The target is glucosamine 6-phosphate N-acetyltransferase.

Target sequence: MSTTMASSSSVTYYPPSKEIPLFHPSLIPRSVTRELPAGYTMRPIRAADYDRGVLDVLRVLTTVGDIQREEFEAQFNYWFKHNDTYFTLVIVNEFDRVVGVGSAVVERKLIHKCGNVTHIEDIAVARSEQGKKLGLHIIHALTDIGKSQGAYKVILDCSEDNVRFYEKCGFVRVGVEMSLKFGEIPKPSL

Starting minibinder sequence: MKSDRASLEENLEELYELYFELKAFNSPEAERLQEAFEDFVFEGSIDDPEKAKALIEAMQRFLARQ

Here is the predicted structure of the unmutated complex.
């Protein structure tokens, strides 16, 4: 058989090493995954997700720039070597395309008797998939992951437009974000 | 009759589960085995079935002593 004229399949097979999940999937609560739309899966990010559209989903949130495969894989490898700190997960649809992404970062601190704080970062949902509660599911999963990793609280920053959404998730407003930028990120071409 | 890819996938799945079992232990040997898996996978050596089986055996031996 020559091969692989698997033209009827949209599935691209990657080296198994590129399918290694960032963290153990058992950390993702089943109470969240049971509520996903039929055919959708929540799982840790994999290096192969570079080809499944994860960067395009992040572009909904902010500027991503032009990230080459090797740069993405270097970032994944750094996260993997520190996967007691970095917990990036994705939601994929029935066609194995990334439609949601979010990160938790577990900060080890001295205050509160060396307590951990989990930061939720970079939540994005593909525009065509908004309105399906995918963002809510991501927040619930990352909150549970942060708690399982010893955090005594979970924090995030959001725009004024999103405050009510996060209040419905159980967050309370506790302060303001201050920013000091050291340079300009190049704007993406239209 | 498995393809080379299917055999590699089975070895990686076993290594991956052992890797996370090792993380429960706070010892230099467990750390070395974790790093060996990380280097093995990300530097592209993992495609060698003999090296994969050797690492599986080393991890299993460590866990059996716990």
């Amino acid at each position: 058989m020559s091969t692989t004229m698997a033209s009827s399949s949209s599935v691209t097979y990657y080296p198994p090493s590129k399918e290694i999940p960032l963290f153990h999937p058992s950390l993702i609560p089943r109470s969240v995954t049971r509520e996903l739309p039929a055919g959708y899966t929540m799982r840790p990010i994999r290096a192969a997700d570079y080809d499944r559209g994860v960067l395009d989903v992040l572009r909904v949130l902010t500027t991503v720039g032009d990230i080459q495969r090797e740069e993405f894989e270097a970032q994944f490898n750094y996260w993997f070597k520190h996967n007691d700190t970095y917990f990036t997960l994705v939601i994929v649809n029935e066609f194995d395309r990334v439609v949601g992404v979010g990160s938790a970062v577990v900060e080890r601190k001295l205050i509160h008797k060396c307590g951990n704080v989990t930061h939720i970062e970079d939540i994005a949902v593909a525009r065509s998939e908004q309105g399906k509660k995918l963002g809510l599911h991501i927040i619930h999963a990352l909150t549970d992951i942060g708690k399982s990793q010893g955090a005594y609280k979970v924090i995030l920053d959001c725009s004024e437009d999103n405050v009510r959404f996060y209040e419905k998730c159980g967050f309370v407003r506790v302060g303001v974000e201050m920013s000091l930028k050291f340079g300009e990120i190049p704007k993406p071409s239209l | 009759m498995k393809s080379d890819r299917a055999s590699l996938e089975e070895n990686l799945e076993e290594l991956y589960e052992l890797y996370f079992e090792l993380k429960a232990f706070n010892s230099p040997e467990a750390e070395r085995l974790q790093e060996a898996f990380e280097d093995f996978v990300f530097e592209g050596s993992i495609d060698d079935p003999e090296k994969a089986k050797a690492l599986i055996e080393a991890m299993q031996r460590f866990l059996a002593r716990q």

All structures and outcomes described here are computed predictions rather than measurements, and real binding may differ.

What does F42->H do in the binder's second helix?

Result: Predicted affinity is about the same, and the starting design remains the reference. F42 rests against the target's N77 and F80. Histidine gives up F80 but adds a hydrogen bond to N77, while binder R5 picks up target Y13. The new contacts may offset the lost aromatic one.

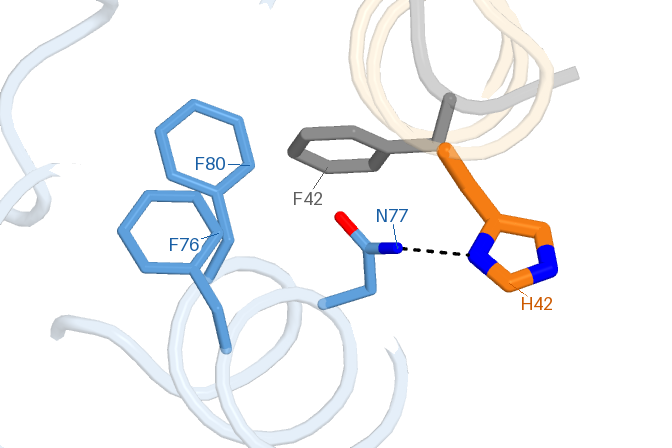
F42->H, with the old side chain in gray, the new one in orange, and target F76, N77 and F80 in blue. Only one of the repeated predictions is pictured each time, with dashes for its possible hydrogen bonds; the description keeps to bonds found in a majority of the models.

How does the same swap fare nearby, as F37->H?

Result: This candidate comes out far behind in the prediction and is dropped. F37 lies against target F80, but the histidine version cannot be placed reliably, so its contacts are unknown. A smaller, more polar ring may be a poor substitute in this hydrophobic spot.

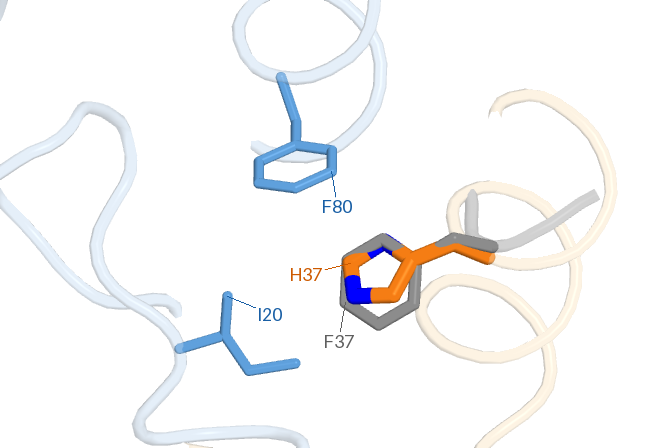
F37->H beside target I20 and F80.

What happens with I46->A, in a binder loop?

Result: The modelled interaction gets stronger, making this the new reference. Both side chains only graze target S17, so local contacts don't explain the gain. Elsewhere, binder R5, Y16 and F20 gain contacts with target Y13, F80 and N83, respectively. Trimming the loop residue may let the first helix settle differently.

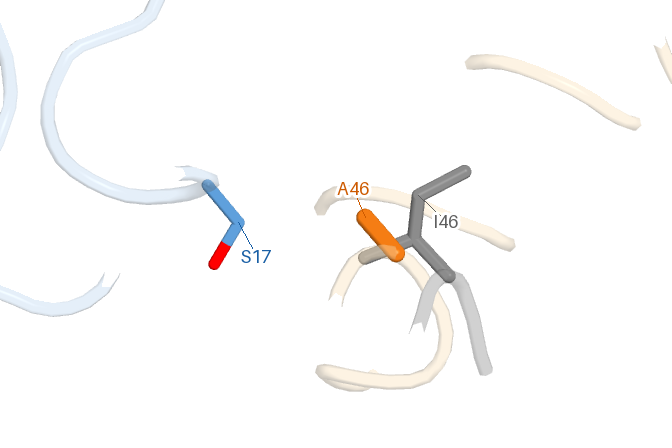
I46->A near target S17.

What comes of Y16->S in the binder's first helix?

Result: Predicted affinity is lower, so Y16 stays. The tyrosine touches target I20, P21, H24, P25 and F80, and hydrogen bonds to the backbone of P21, F23 and H24. Serine also has a hydroxyl, but appears too short to deliver it to that loop, and only brushes I20 and P21. Binder F20 also loses target N83.

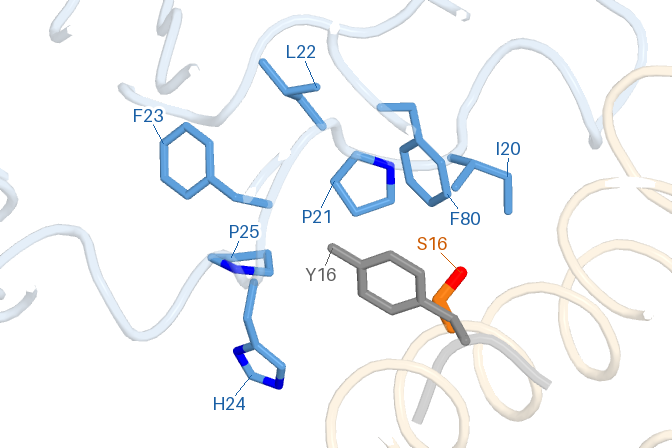
Y16->S with the target's I20 to P25 stretch and F80.

How about L12->M, a turn earlier on that helix?

Result: The prediction is essentially level, and the reference keeps leucine. L12 contacts target P16, while the longer, flexible methionine also reaches S17 and I20. Binder E38 gains target K81, but binder R5, E17 and F20 lose their packing against target P16, H24 and N83, respectively. The gains and losses plausibly cancel.

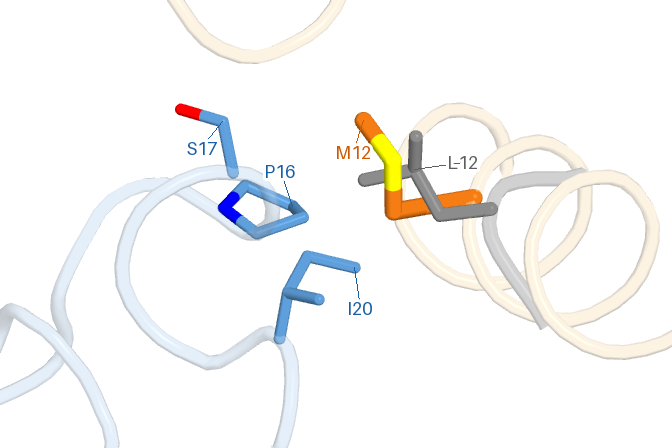
L12->M alongside target P16, S17 and I20.

Where does Y16->I leave the binder?

Result: It is expected to be a weaker binder, and the change is set aside. Isoleucine keeps hydrophobic contact with target I20 and P21, but misses H24, P25 and F80, and its side chain cannot hydrogen bond to the loop. Binder F20 loses target N83, and binder F42 trades target K81 for F76. Hydrophobicity alone seems insufficient at position 16.

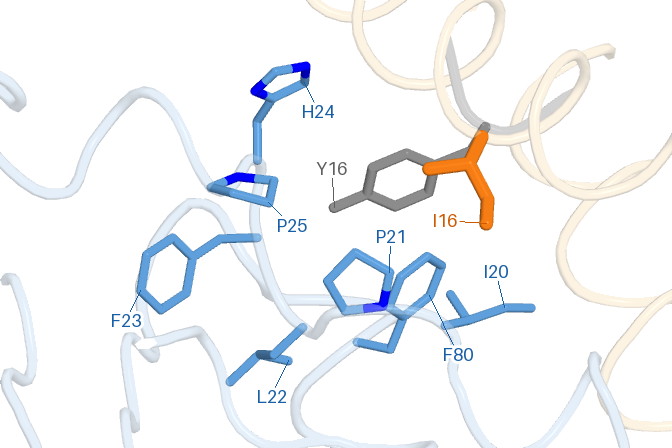
Y16->I with target I20 through P25 and F80.

What is the effect of F20->W on the binder?

Result: Predicted affinity is higher, and this candidate becomes the reference. Tryptophan meets the same target residues as phenylalanine, F23, H24 and N83, and its broader ring may cover them more fully. Binder Y19 also gains a hydrogen bond to target N83, binder L12 reaches target S17, and contact with target K81 passes from binder F42 to E38.

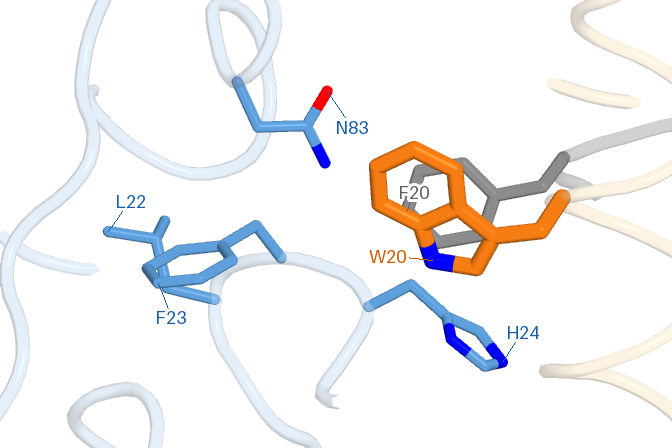
F20->W among target L22, F23, H24 and N83.

Does A6->E, near the binder's N-terminus, make a difference?

Result: The modelled interaction is about as strong as before, so A6 is retained. Neither residue makes lasting contact with the target, which probably explains why the added charge matters little.

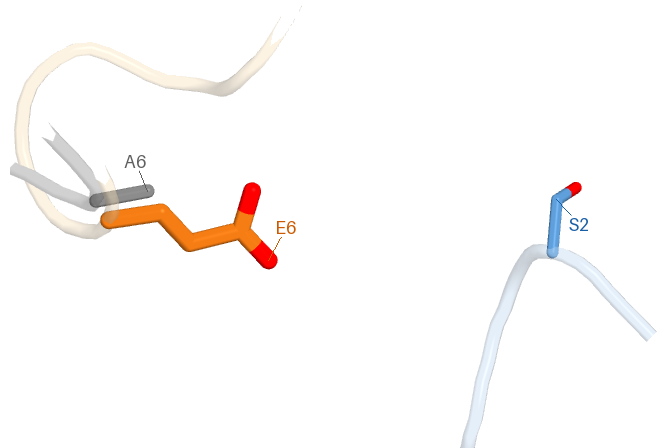
A6->E shown with target S2.

What if the binder takes on a positive charge through F42->R?

Result: The candidate roughly ties with the reference in the prediction and is not adopted. F42 now contacts target F76, N77 and F80, of which arginine keeps only N77. Binder V41 gains F80 and may compensate. As with histidine, position 42 appears able to give up F80 at little cost.

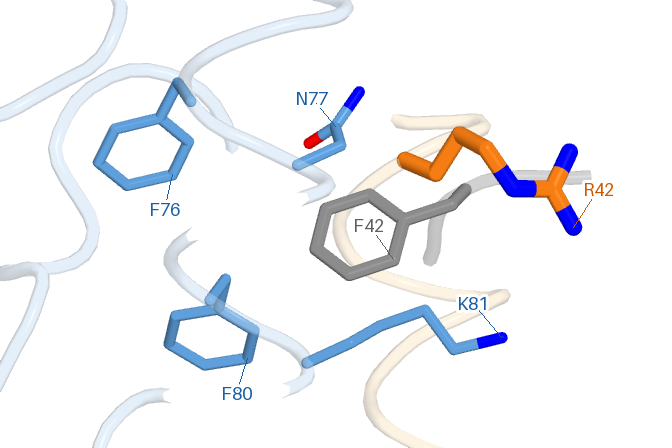
F42->R next to target F76, N77, F80 and K81.

How does the binder respond to Y16->W?

Result: The modelled interaction gets weaker, and tyrosine keeps its place. Tryptophan offers plenty of surface, touching target I20, P21, F23, H24 and F80, but the hydrogen bonds to the loop backbone disappear. Serine and isoleucine lose them too, which suggests that the loop favors a hydroxyl held at the tip of a ring.

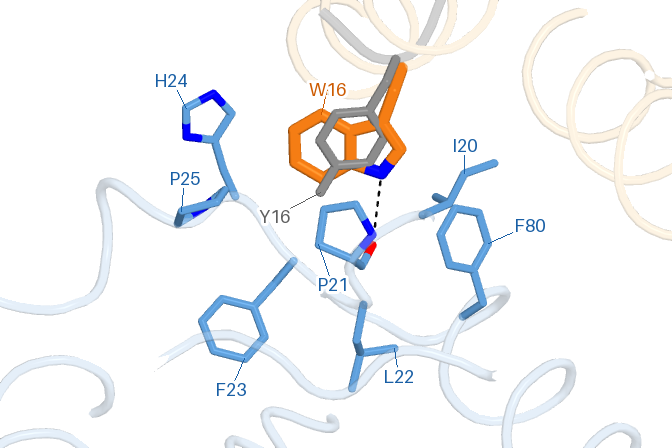
Y16->W against target residues I20 to P25 and F80.

What follows from L8->K in the binder's first helix?

Result: Predicted affinity hardly moves, and the reference stands. L8 leans on target P16, whereas lysine only skims it. This particular leucine contact seems to contribute little.

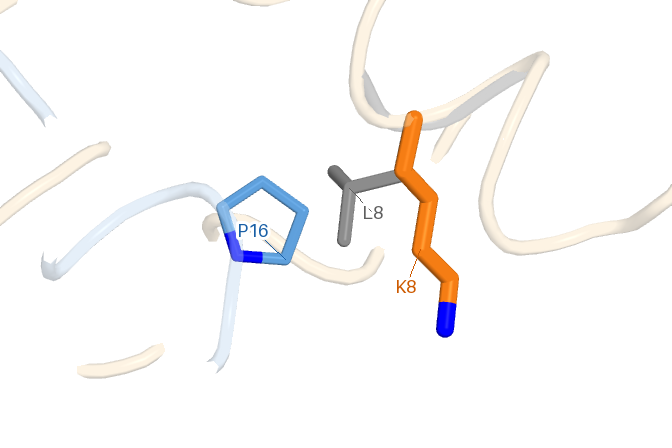
L8->K beside target P16.

What does V41->L bring to the binder's second helix?

Result: It comes out ahead in the prediction and is carried forward. Valine contacts target I20, while leucine, a carbon longer, spans both I20 and F80. Binder F42 also regains target K81. The extra reach probably fills hydrophobic space between the target's loop and the helix carrying F80.

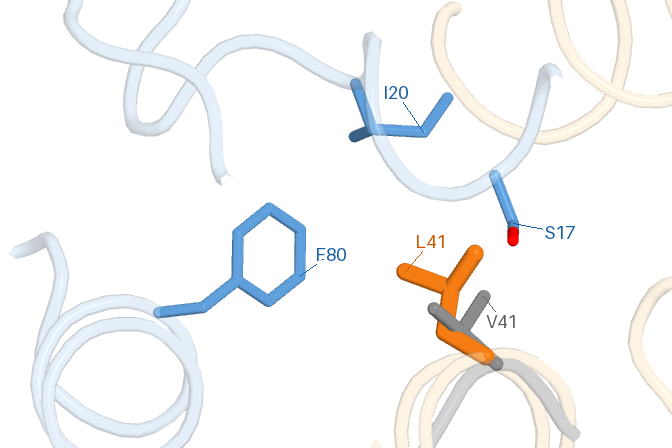
V41->L with target S17, I20 and F80.

What happens when R5->E reverses a charge on the binder?

Result: Binding is expected to be much the same, and R5 stays. Arginine lies against target Y13 and P16 and hydrogen bonds to the backbone of Y14, while glutamate has no persistent contact. The contacts don't explain the tie, though it suggests that these interactions are dispensable.

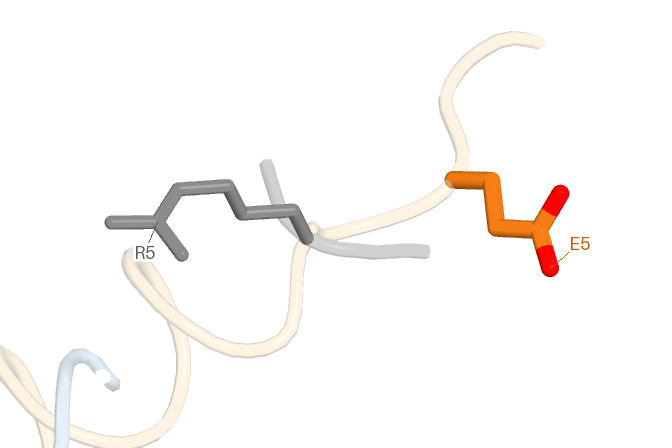
R5->E, with the old binder laid onto the new pose and no target residue close enough to draw.

And what of L8->R on the binder?

Result: There is no clear shift in predicted affinity, so the change is left behind. Arginine fails to hold leucine's contact with target P16. As with lysine, loosening that contact appears to cost little.

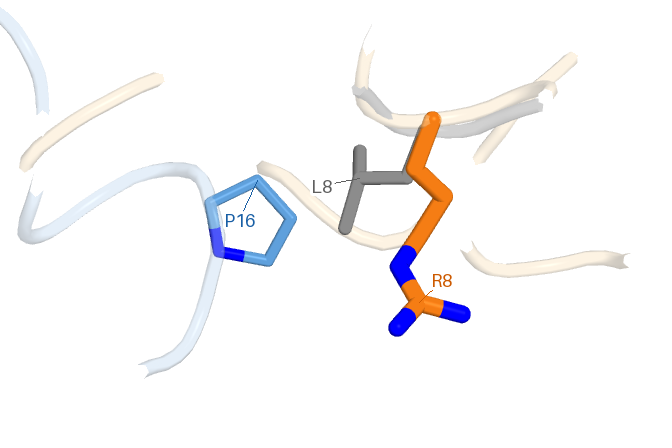
L8->R shown with target P16.

How does the binder fare with L12->K?

Result: Predicted affinity is far lower, and L12 is kept. Leucine sits against target P16 and S17, which lysine scarcely reaches. Binder R5 and L8 also lose P16, and R5 loses its hydrogen bond to target Y14, although binder W20 gains target L27. Since methionine is tolerated here, the likely problem is a charge in a nonpolar spot, unsettling this end of the helix.

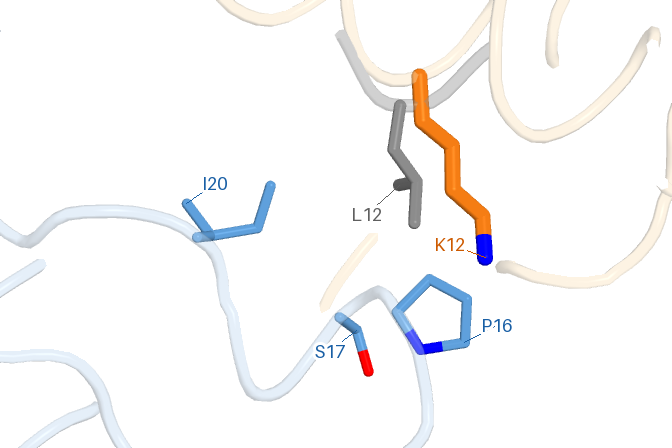
L12->K near target P16, S17 and I20.

What does the binder change Y19->L do?

Result: This candidate falls behind in the prediction and is discarded. Leucine preserves the contact with target F80 but cannot make tyrosine's hydrogen bond to target N83. Losing that bond, the aromatic ring, or both may account for the drop.

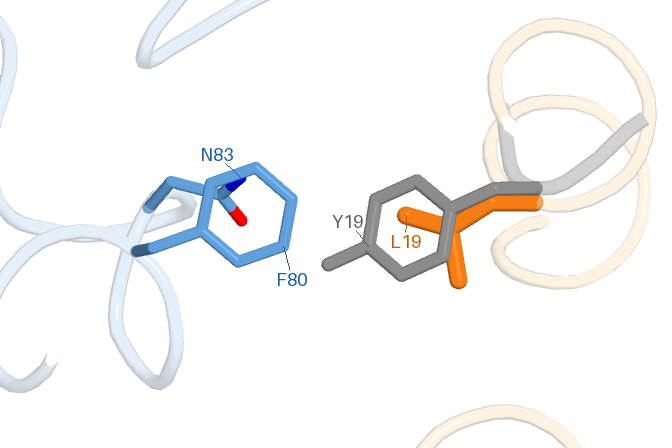
Y19->L with target F80 and N83.

How does W20->N play out in the binder?

Result: A weaker binder is expected, so the reference retains W20. Tryptophan covers target F23, H24 and N83, while the small, polar asparagine makes only glancing contact with H24. Together with the phenylalanine comparison, this points to a preference for a broad aromatic surface.

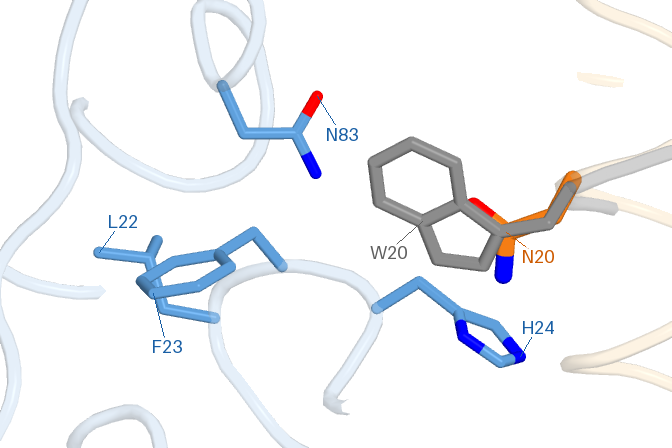
W20->N alongside target L22, F23, H24 and N83.

What about L8->I, which swaps a binder leucine for its isomer?

Result: The modelled interaction gets stronger, and isoleucine joins the reference. Both residues contact target P16, so the contacts alone don't explain the difference. Isoleucine branches closer to the backbone and may fit the proline ring better, even though lysine and arginine suggest that this contact is not essential.

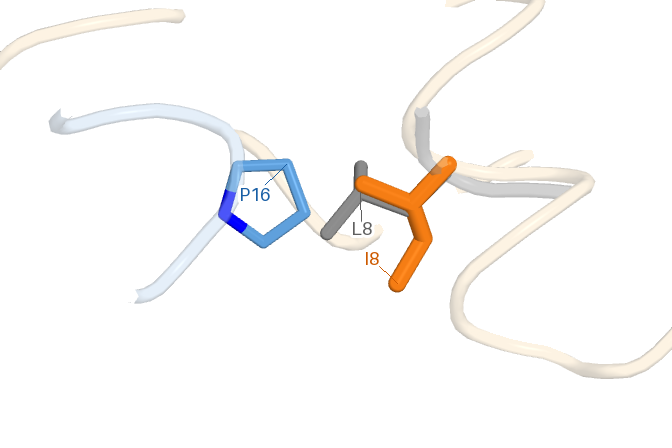
L8->I next to target P16.

The best design overall combines I46->A, F20->W, V41->L and L8->I. It comes out far ahead of the start in the prediction, with a confidently modelled interface.

Final sequence: MKSDRASIEENLEELYELYWELKAFNSPEAERLQEAFEDFLFEGSADDPEKAKALIEAMQRFLARQ

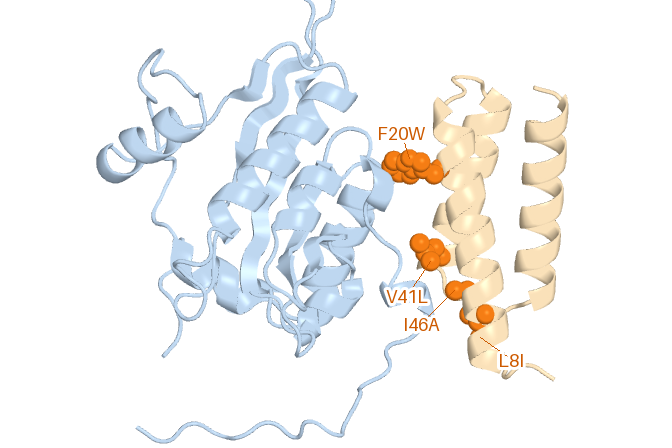
The whole final complex, with the target in pale blue, the binder in pale orange, and side chains that differ from the start as orange spheres.

The predictions favor a binder that covers the target's P16 to H24 stretch together with the patch around F80 and N83. On the binder's first helix, that means tyrosine at 16 to hydrogen bond with the target's loop backbone, tyrosine at 19 to link target F80 and N83, and tryptophan at 20 across target F23, H24 and N83. Near target P16, binder position 12 suits a nonpolar leucine or methionine, and position 8 does best with isoleucine. The second helix favors phenylalanine at 37 against target F80 and leucine at 41 bridging target I20 and F80, with a small alanine in the binder's loop at 46.

Binder positions 5, 6 and 42 tolerate the polar or charged replacements tried, as does 8, without predicted benefit. The changes to avoid, by these predictions, are above all lysine at 12 and histidine at 37, followed by replacing the tyrosine at 16 or 19 or putting a small polar side chain at 20.